Recognition of an F420-dependent oxidoreductase by a nanobody

The target is a PPOX class F420-dependent oxidoreductase, or possibly one domain of it, from unclassified Acidobacteriota. Its site spans strands, helices and loops, and mixes aromatic and aliphatic side chains with basic ones. The binder is a nanobody, numbered sequentially along its chain. All structures and binding effects described here are predicted, not measured.

Target sequence: MAVKIPQALKKILEDKAYGHVVTFNPAGRPELTMVWMDVDGDELLFNTAEGRRKPDNIRRNPRVIVSVQDRNNPQTYAVFHGKARVTDAGADAHIDKLAKRFLGVEKYPYRQPNEKRVIVRIGVERISGYGWS

Starting nanobody: QVQLQESGGGLVQPGGSLRLSCAASGSIFSIYNMGWYRQDPGKGRELVALIFSNGRIQYAGSVKGRFTISRDNAKNTVYLEMSSLKPEDTAVYYCNAADLVDYDAAIAFWGQGTQVTVSS

A model of the two together, with the target as the first chain:
Amino acid sequence: MAVKIPQALKKILEDKAYGHVVTFNPAGRPELTMVWMDVDGDELLFNTAEGRRKPDNIRRNPRVIVSVQDRNNPQTYAVFHGKARVTDAGADAHIDKLAKRFLGVEKYPYRQPNEKRVIVRIGVERISGYGWS
Amino acid sequence: QVQLQESGGGLVQPGGSLRLSCAASGSIFSIYNMGWYRQDPGKGRELVALIFSNGRIQYAGSVKGRFTISRDNAKNTVYLEMSSLKPEDTAVYYCNAADLVDYDAAIAFWGQGTQVTVSS
């Protein structure tokens, strides 16, 4: 069942946190990729686009693992286990929000022609790691 | 990993031209998407022109037809040719290099900026 994300971890997540996200390909093998992480209430989220591996993998197998490190304290990290879902509501505004946070720019500049942005939301089931509690 | 140095800014009259240059250090310059941004005080940086590592180019609507971005991978340099300059083009111009990590994140490096002033 979903758990609450402690406030200390929300602060880490909101401070330009890069997430290393594990999804599982059709052969059941883990694929580890990097994203701009975000948090909304007790869900993790990140932005991606249709036609990429992460949303395809998630629709097949919603299990995900996310690792984030405190950018201000390298010994502090958290590992989140949970289940993800893909949604498109608000995805264009969300990638612009992330671009402003991570790049300092008003809008995300790397849109590809005919790209459809999506949000991956992660309900967190377990949190481990060190230094944050 | 990438250090960027802009040059070529200055004072110019309306209708004039300037050429901005951005020299990048690094042996893998060709993998970066390069861009020029500009910033008014108190605002975020605004895209002016972007040239992707694959050669695709984007311009802000306000500069299309007046500005040309190009890159020279052999010299690790990106250029912005600015013509028909207007007072509203006055800003600090920043060079940017970005590695698009699977398009789900970007890692970006910025130069220190060069002032362009367009006034009578």

Each mutant is compared with the parent sequence, the best design up to that point.

The first mutant combines R56I, A98S and A105K. Binder Arg56 hydrogen-bonds to the backbone of target Arg111, while Ala98 rests on target Tyr110 and Ala105 on target Val35 and Trp36. This variant looks, in prediction, like a far worse binder than the parent sequence. No reliable binding mode emerges. Lysine may fit poorly in alanine's nonpolar seat, though any of the changes could be responsible.

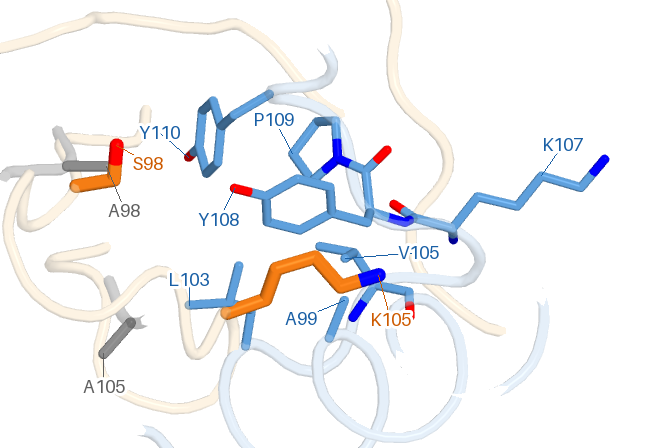
A105K and A98S laid onto the parent's pose near target Leu103, Tyr108 and Tyr110, with old side chains gray, new ones orange and target residues blue. Dashes in these pictures mark polar contacts in a single prediction; only those that persist from model to model count as bonds in the text.

N96W, L100F and Y103S alter CDR3. Binder Asn96 hydrogen-bonds to target Tyr110, and Leu100 lies against the same ring. Binder Tyr103 leans on target Arg52 and Gln112, with backbone hydrogen bonds to Arg52 and Tyr108. When introduced together, the changes are predicted to impair binding severely. The nanobody's placement becomes uncertain, perhaps because two larger rings crowd target Tyr110.

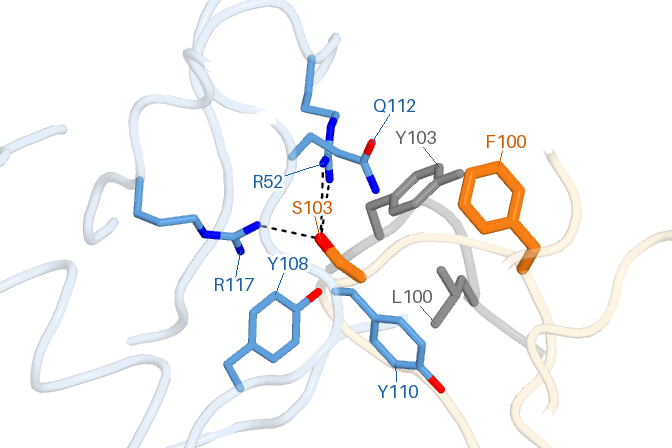
Y103S and L100F with target Arg52, Tyr108, Tyr110 and Gln112.

F52V, Y103V and A106L replace the binder's Tyr103, its CDR2 Phe52, which touches target Tyr110, and its Ala106. That alanine sits against target Trp36 and Tyr110 and makes backbone hydrogen bonds to Tyr18 and Trp36. Carrying these changes, the modelled complex appears less stable. The leucine reaches target Leu103, but binder Val52 loses its contact and Val103 keeps only target Arg52. Lost aromatic packing plausibly outweighs the gain.

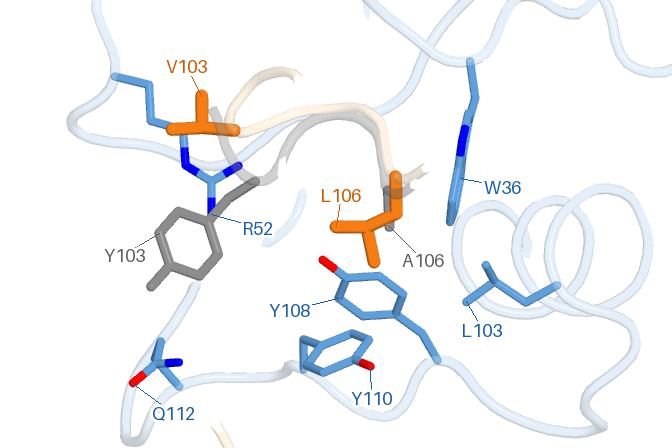
A106L and Y103V with target Trp36, Arg52, Leu103 and Tyr110.

Y103R, A106L and A108G revisit binder Tyr103 and Ala106 and add Ala108, which grazes target Leu103. The variant is predicted to bind neither better nor worse than the parent sequence. The arginine only brushes target Arg52 and Tyr108, while the leucine packs on target Leu103 and binder Trp110 gains a hydrogen bond to that residue's backbone. Gains and losses may cancel.

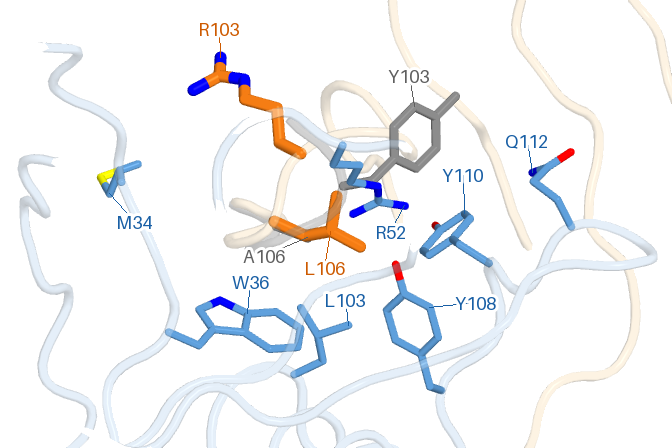
A106L and Y103R with target Trp36, Arg52, Leu103 and Tyr108.

L100Y, Y103G and A106T replace three binder residues that lie against target Tyr110, Arg52 and Trp36, respectively. Together they are expected to impair binding. Threonine keeps the alanine's backbone bonds, but binder Tyr100 finds no lasting partner and Gly103 makes only a backbone bond to target Arg117. Reduced side-chain packing is a likely cause.

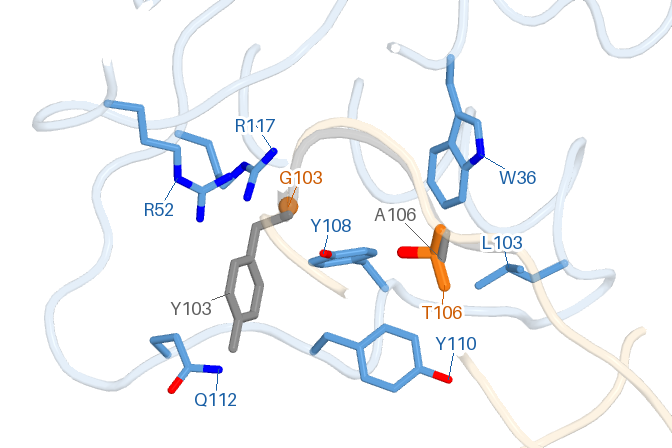
A106T and Y103G with target Trp36, Arg52, Tyr110 and Arg117.

N54G, Y103D and A106G pair a change at binder Asn54, which has no regular target contact, with changes at the residues beside target Arg52 and Trp36. The computed complex appears far less stable, and its geometry is unresolved. Losing a ring and a methyl group removes packing surface, and glycine may also loosen CDR3.

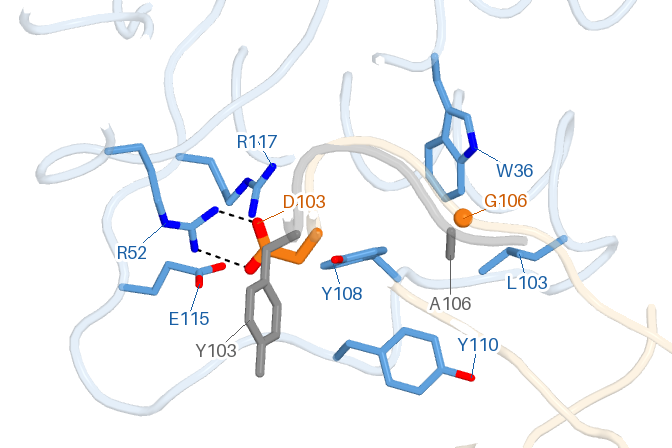
Y103D and A106G with target Trp36, Arg52, Tyr108 and Tyr110.

F52L, D102W and I107L replace binder Phe52, on target Tyr110; Asp102, which forms a salt bridge with target Lys54; and Ile107, on target Met34. The mutant looks like a worse binder in the model. None of the new side chains holds a contact, and the backbone bonds to target Glu106 from binder Gly44 and to target Arg52 from binder Tyr103 disappear. The lost charge pair and packing may both contribute.

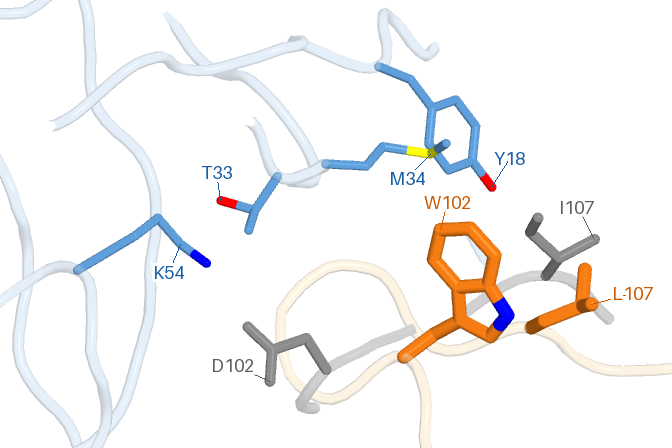
D102W and I107L with target Tyr18, Met34 and Lys54.

A106M alone lengthens the binder side chain lying against target Trp36 and Tyr110. It is predicted to impair binding. Methionine keeps the backbone bonds and reaches target Leu103, while binder Ala105 replaces Ile107 against target Met34. The extra length may shift the loop, although leucine was tolerated here alongside other changes.

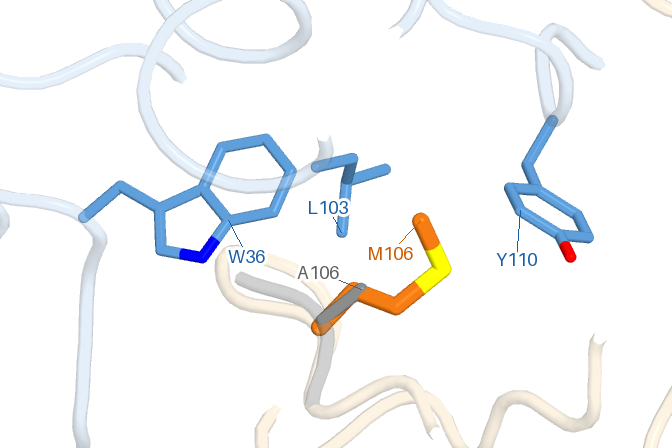
A106M with target Trp36, Leu103 and Tyr110.

L100A, D104N and A106G trim two binder residues touching target Tyr110 and neutralize binder Asp104. This aspartate forms salt bridges with target Arg52 and Lys54, hydrogen-bonds to Thr48 and pairs with the Trp36 backbone. Carrying these changes, the predicted complex appears much less stable and has no dependable arrangement. An amide cannot form those salt bridges, a plausible but unisolated cause.

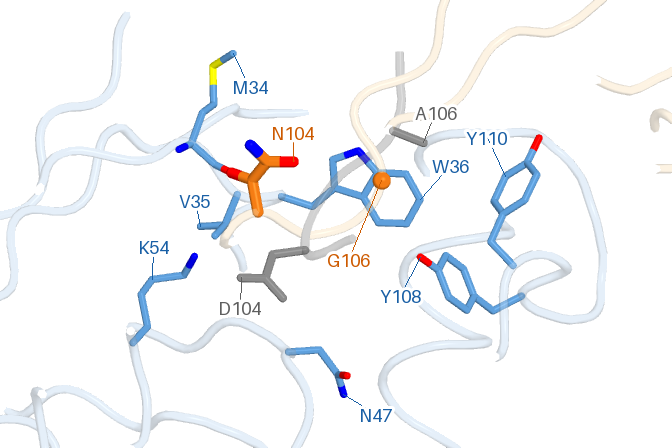
D104N and A106G with target Val35, Trp36, Lys54 and Tyr110.

N96L, D102E and I107L alter the binder's hydrogen bond to target Tyr110, its salt bridge to Lys54 and its packing on Met34. The variant is predicted to be a far worse binder. It cannot be placed with confidence, so contacts offer no explanation. Two changes are conservative, which casts some suspicion on leucine at the polar position 96.

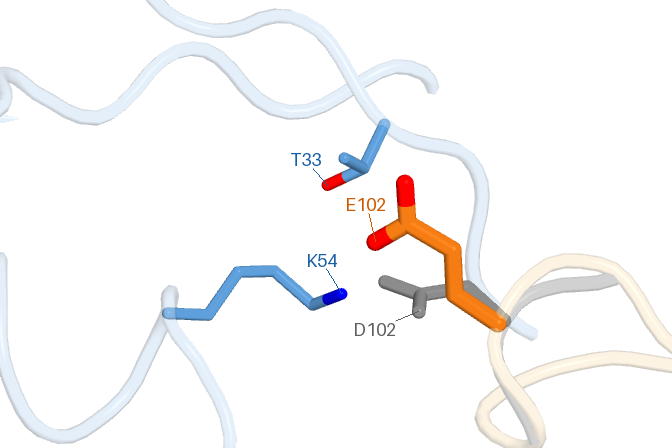
D102E with target Thr33 and Lys54.

L50S changes a binder CDR2 leucine that covers target Pro109 and Tyr110. On its own, it weakens predicted binding. Serine maintains neither contact and no other contact changes, suggesting that these rings need a nonpolar partner with enough reach.

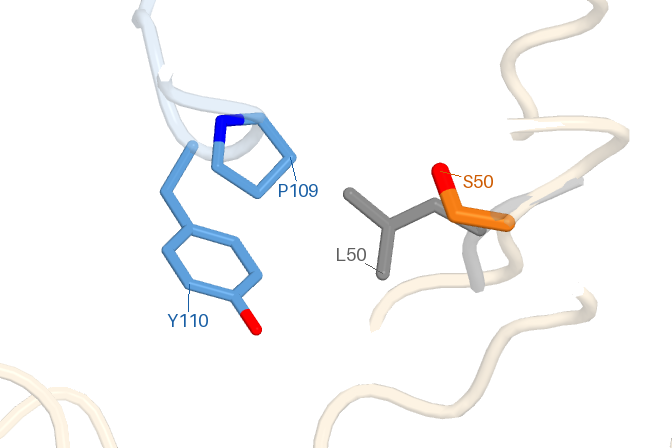
L50S with target Pro109 and Tyr110.

N96D puts a charge on the binder residue that hydrogen-bonds to target Tyr110. The modelled complex appears more stable, and this mutant becomes the parent sequence. The aspartate only skims the tyrosine, while binder Arg45 gains packing on target Val105. The contacts do not readily explain the gain, though added negative charge may suit a site with several basic residues.

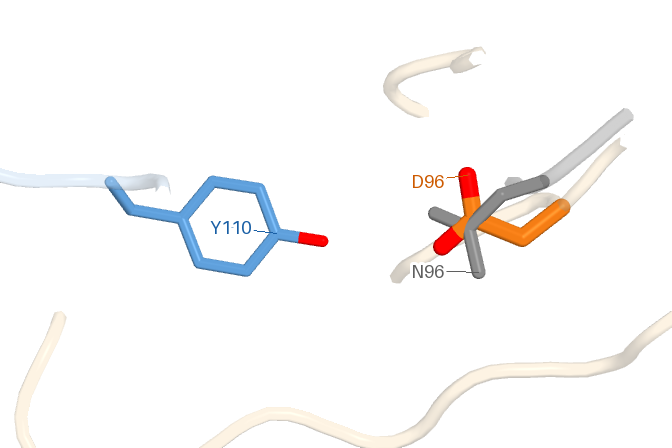
N96D with target Tyr110.

D96N, Y103D and A106G reverse that change and replace binder Tyr103, now against target Arg52, and Ala106, now against target Trp36, Leu103 and Tyr110. The variant looks like a much worse binder in prediction, with no trustworthy pose. Every mutant containing A106G shares this result, which hints that the methyl group matters, but the change never occurs alone.

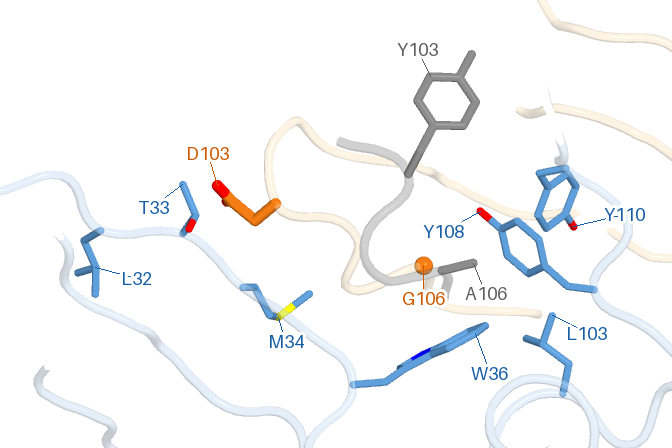
Y103D and A106G laid onto the parent's pose near target Met34, Trp36 and Tyr110.

L100I moves the branch point of a binder side chain resting on target Tyr110. It has essentially no effect on predicted binding and is not retained. Isoleucine makes the same contact, so either aliphatic shape seems adequate.

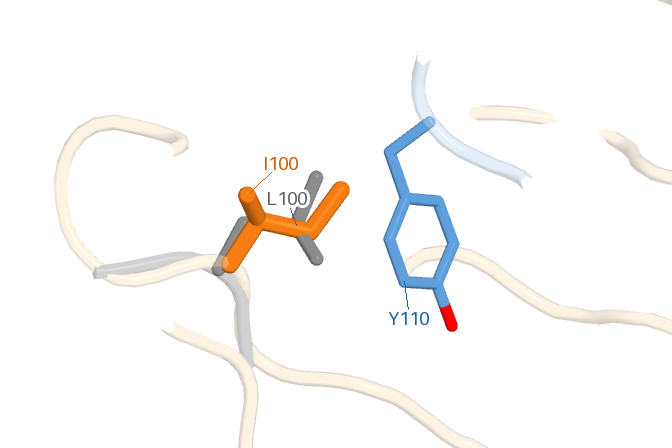
L100I with target Tyr110.

F52Y, N54D and V101F change binder Phe52, against target Tyr110, along with Asn54 and Val101, neither of which consistently touches the target in this parent. Carrying them, the computed complex appears more stable, and all three enter the parent sequence. Binder Tyr52 keeps the ring contact and adds a hydrogen bond to target Gln112, Phe101 reaches target Met34, and Asp54 remains unengaged. Either new contact could explain the gain.

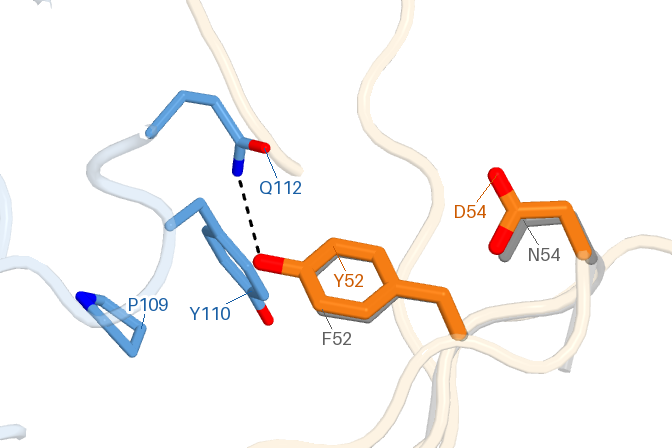
F52Y and N54D with target Pro109, Tyr110 and Gln112.

D99E, L100I and D104E involve binder Asp99, which has no steady partner; Leu100, on target Tyr110; and Asp104, held by target Thr48, Arg52 and Lys54. This variant is predicted to be a better binder and becomes the parent sequence. Binder Glu104 preserves the salt bridges and regains packing on target Val35 and backbone pairing with Trp36, both absent in the preceding parent. Binder Ile100 stays on target Tyr110, and Glu99 remains free. The longer acid at 104 may let the loop settle better, but its effect is not isolated.

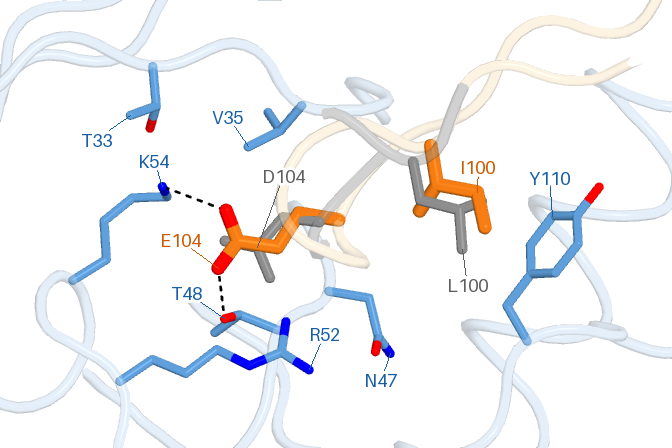
D104E and L100I with target Val35, Thr48, Arg52, Lys54 and Tyr110.

Y103V alone replaces a binder tyrosine that now packs on target Tyr110 and Gln112, with backbone bonds to Arg52, Tyr108 and Arg117. When introduced, it sharply impairs predicted binding. Valine lies instead against target Thr33 and Met34 and keeps only the bond to Arg52, while binder Asp102 loses its own bond to that residue. The position seems to need reach, consistent with the earlier tolerance of a mutant carrying arginine.

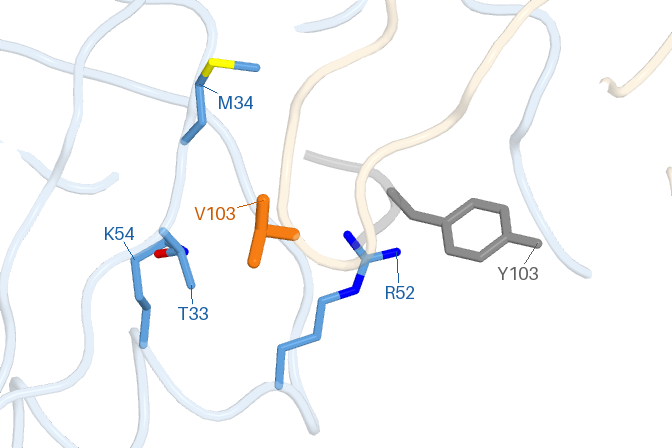
Y103V, with the parent laid onto the new pose, near target Thr33, Met34, Arg52 and Lys54.

Y52S, I100W and A106I alter three binder residues around target Tyr110, the first of which also hydrogen-bonds to target Gln112. The modelled complex appears far less stable. Serine loses both contacts, and binder Arg56 and Gln58 lose their hydrogen bonds to target Gln112 and Pro109. The tryptophan and isoleucine still pack on target Tyr110, but apparently cannot compensate for a disengaged CDR2.

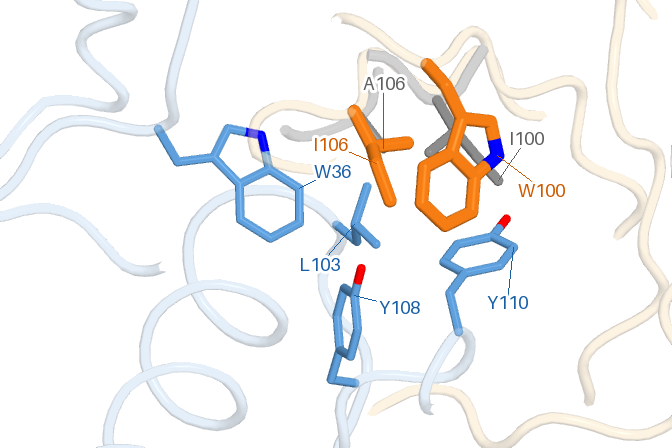
A106I and I100W with target Trp36, Leu103, Tyr108 and Tyr110.

The best design overall carries F52Y, N54D, N96D, D99E, L100I, V101F and D104E. It is predicted to bind far better than the starting nanobody, through a confidently modelled interface.

Final sequence: QVQLQESGGGLVQPGGSLRLSCAASGSIFSIYNMGWYRQDPGKGRELVALIYSDGRIQYAGSVKGRFTISRDNAKNTVYLEMSSLKPEDTAVYYCDAAEIFDYEAAIAFWGQGTQVTVSS

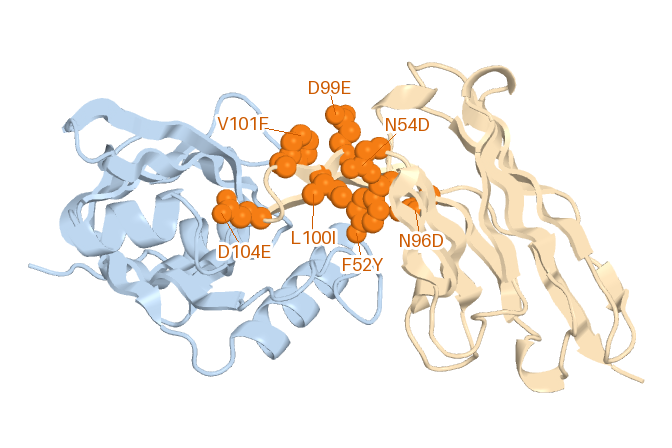
The final complex, with the target pale blue, the binder pale orange and side chains that differ from the start as orange spheres.

The predictions favor a binder that surrounds target Tyr110 with nonpolar side chains: leucine at binder position 50, leucine or isoleucine at 100, and a ring at 52, where tyrosine can also bond to target Gln112. In CDR3 they favor tyrosine at 103, an acid at 104 facing target Arg52 and Lys54, and alanines at 105 and 106 against target Trp36. Aspartate is preferred to asparagine at 96, and the best design has phenylalanine at 101 against target Met34. The framework completes the interface along target Val105, Glu106 and Pro109.

The clearest changes to avoid, each predicted to weaken binding alone, are serine at binder position 50, valine at 103 and methionine at 106. Evidence from combined changes also argues, less firmly, against glycine at 106, lysine at 105, bulky nonpolar residues at 96, loss of the ring at 52 and loss of charge at 102 or 104.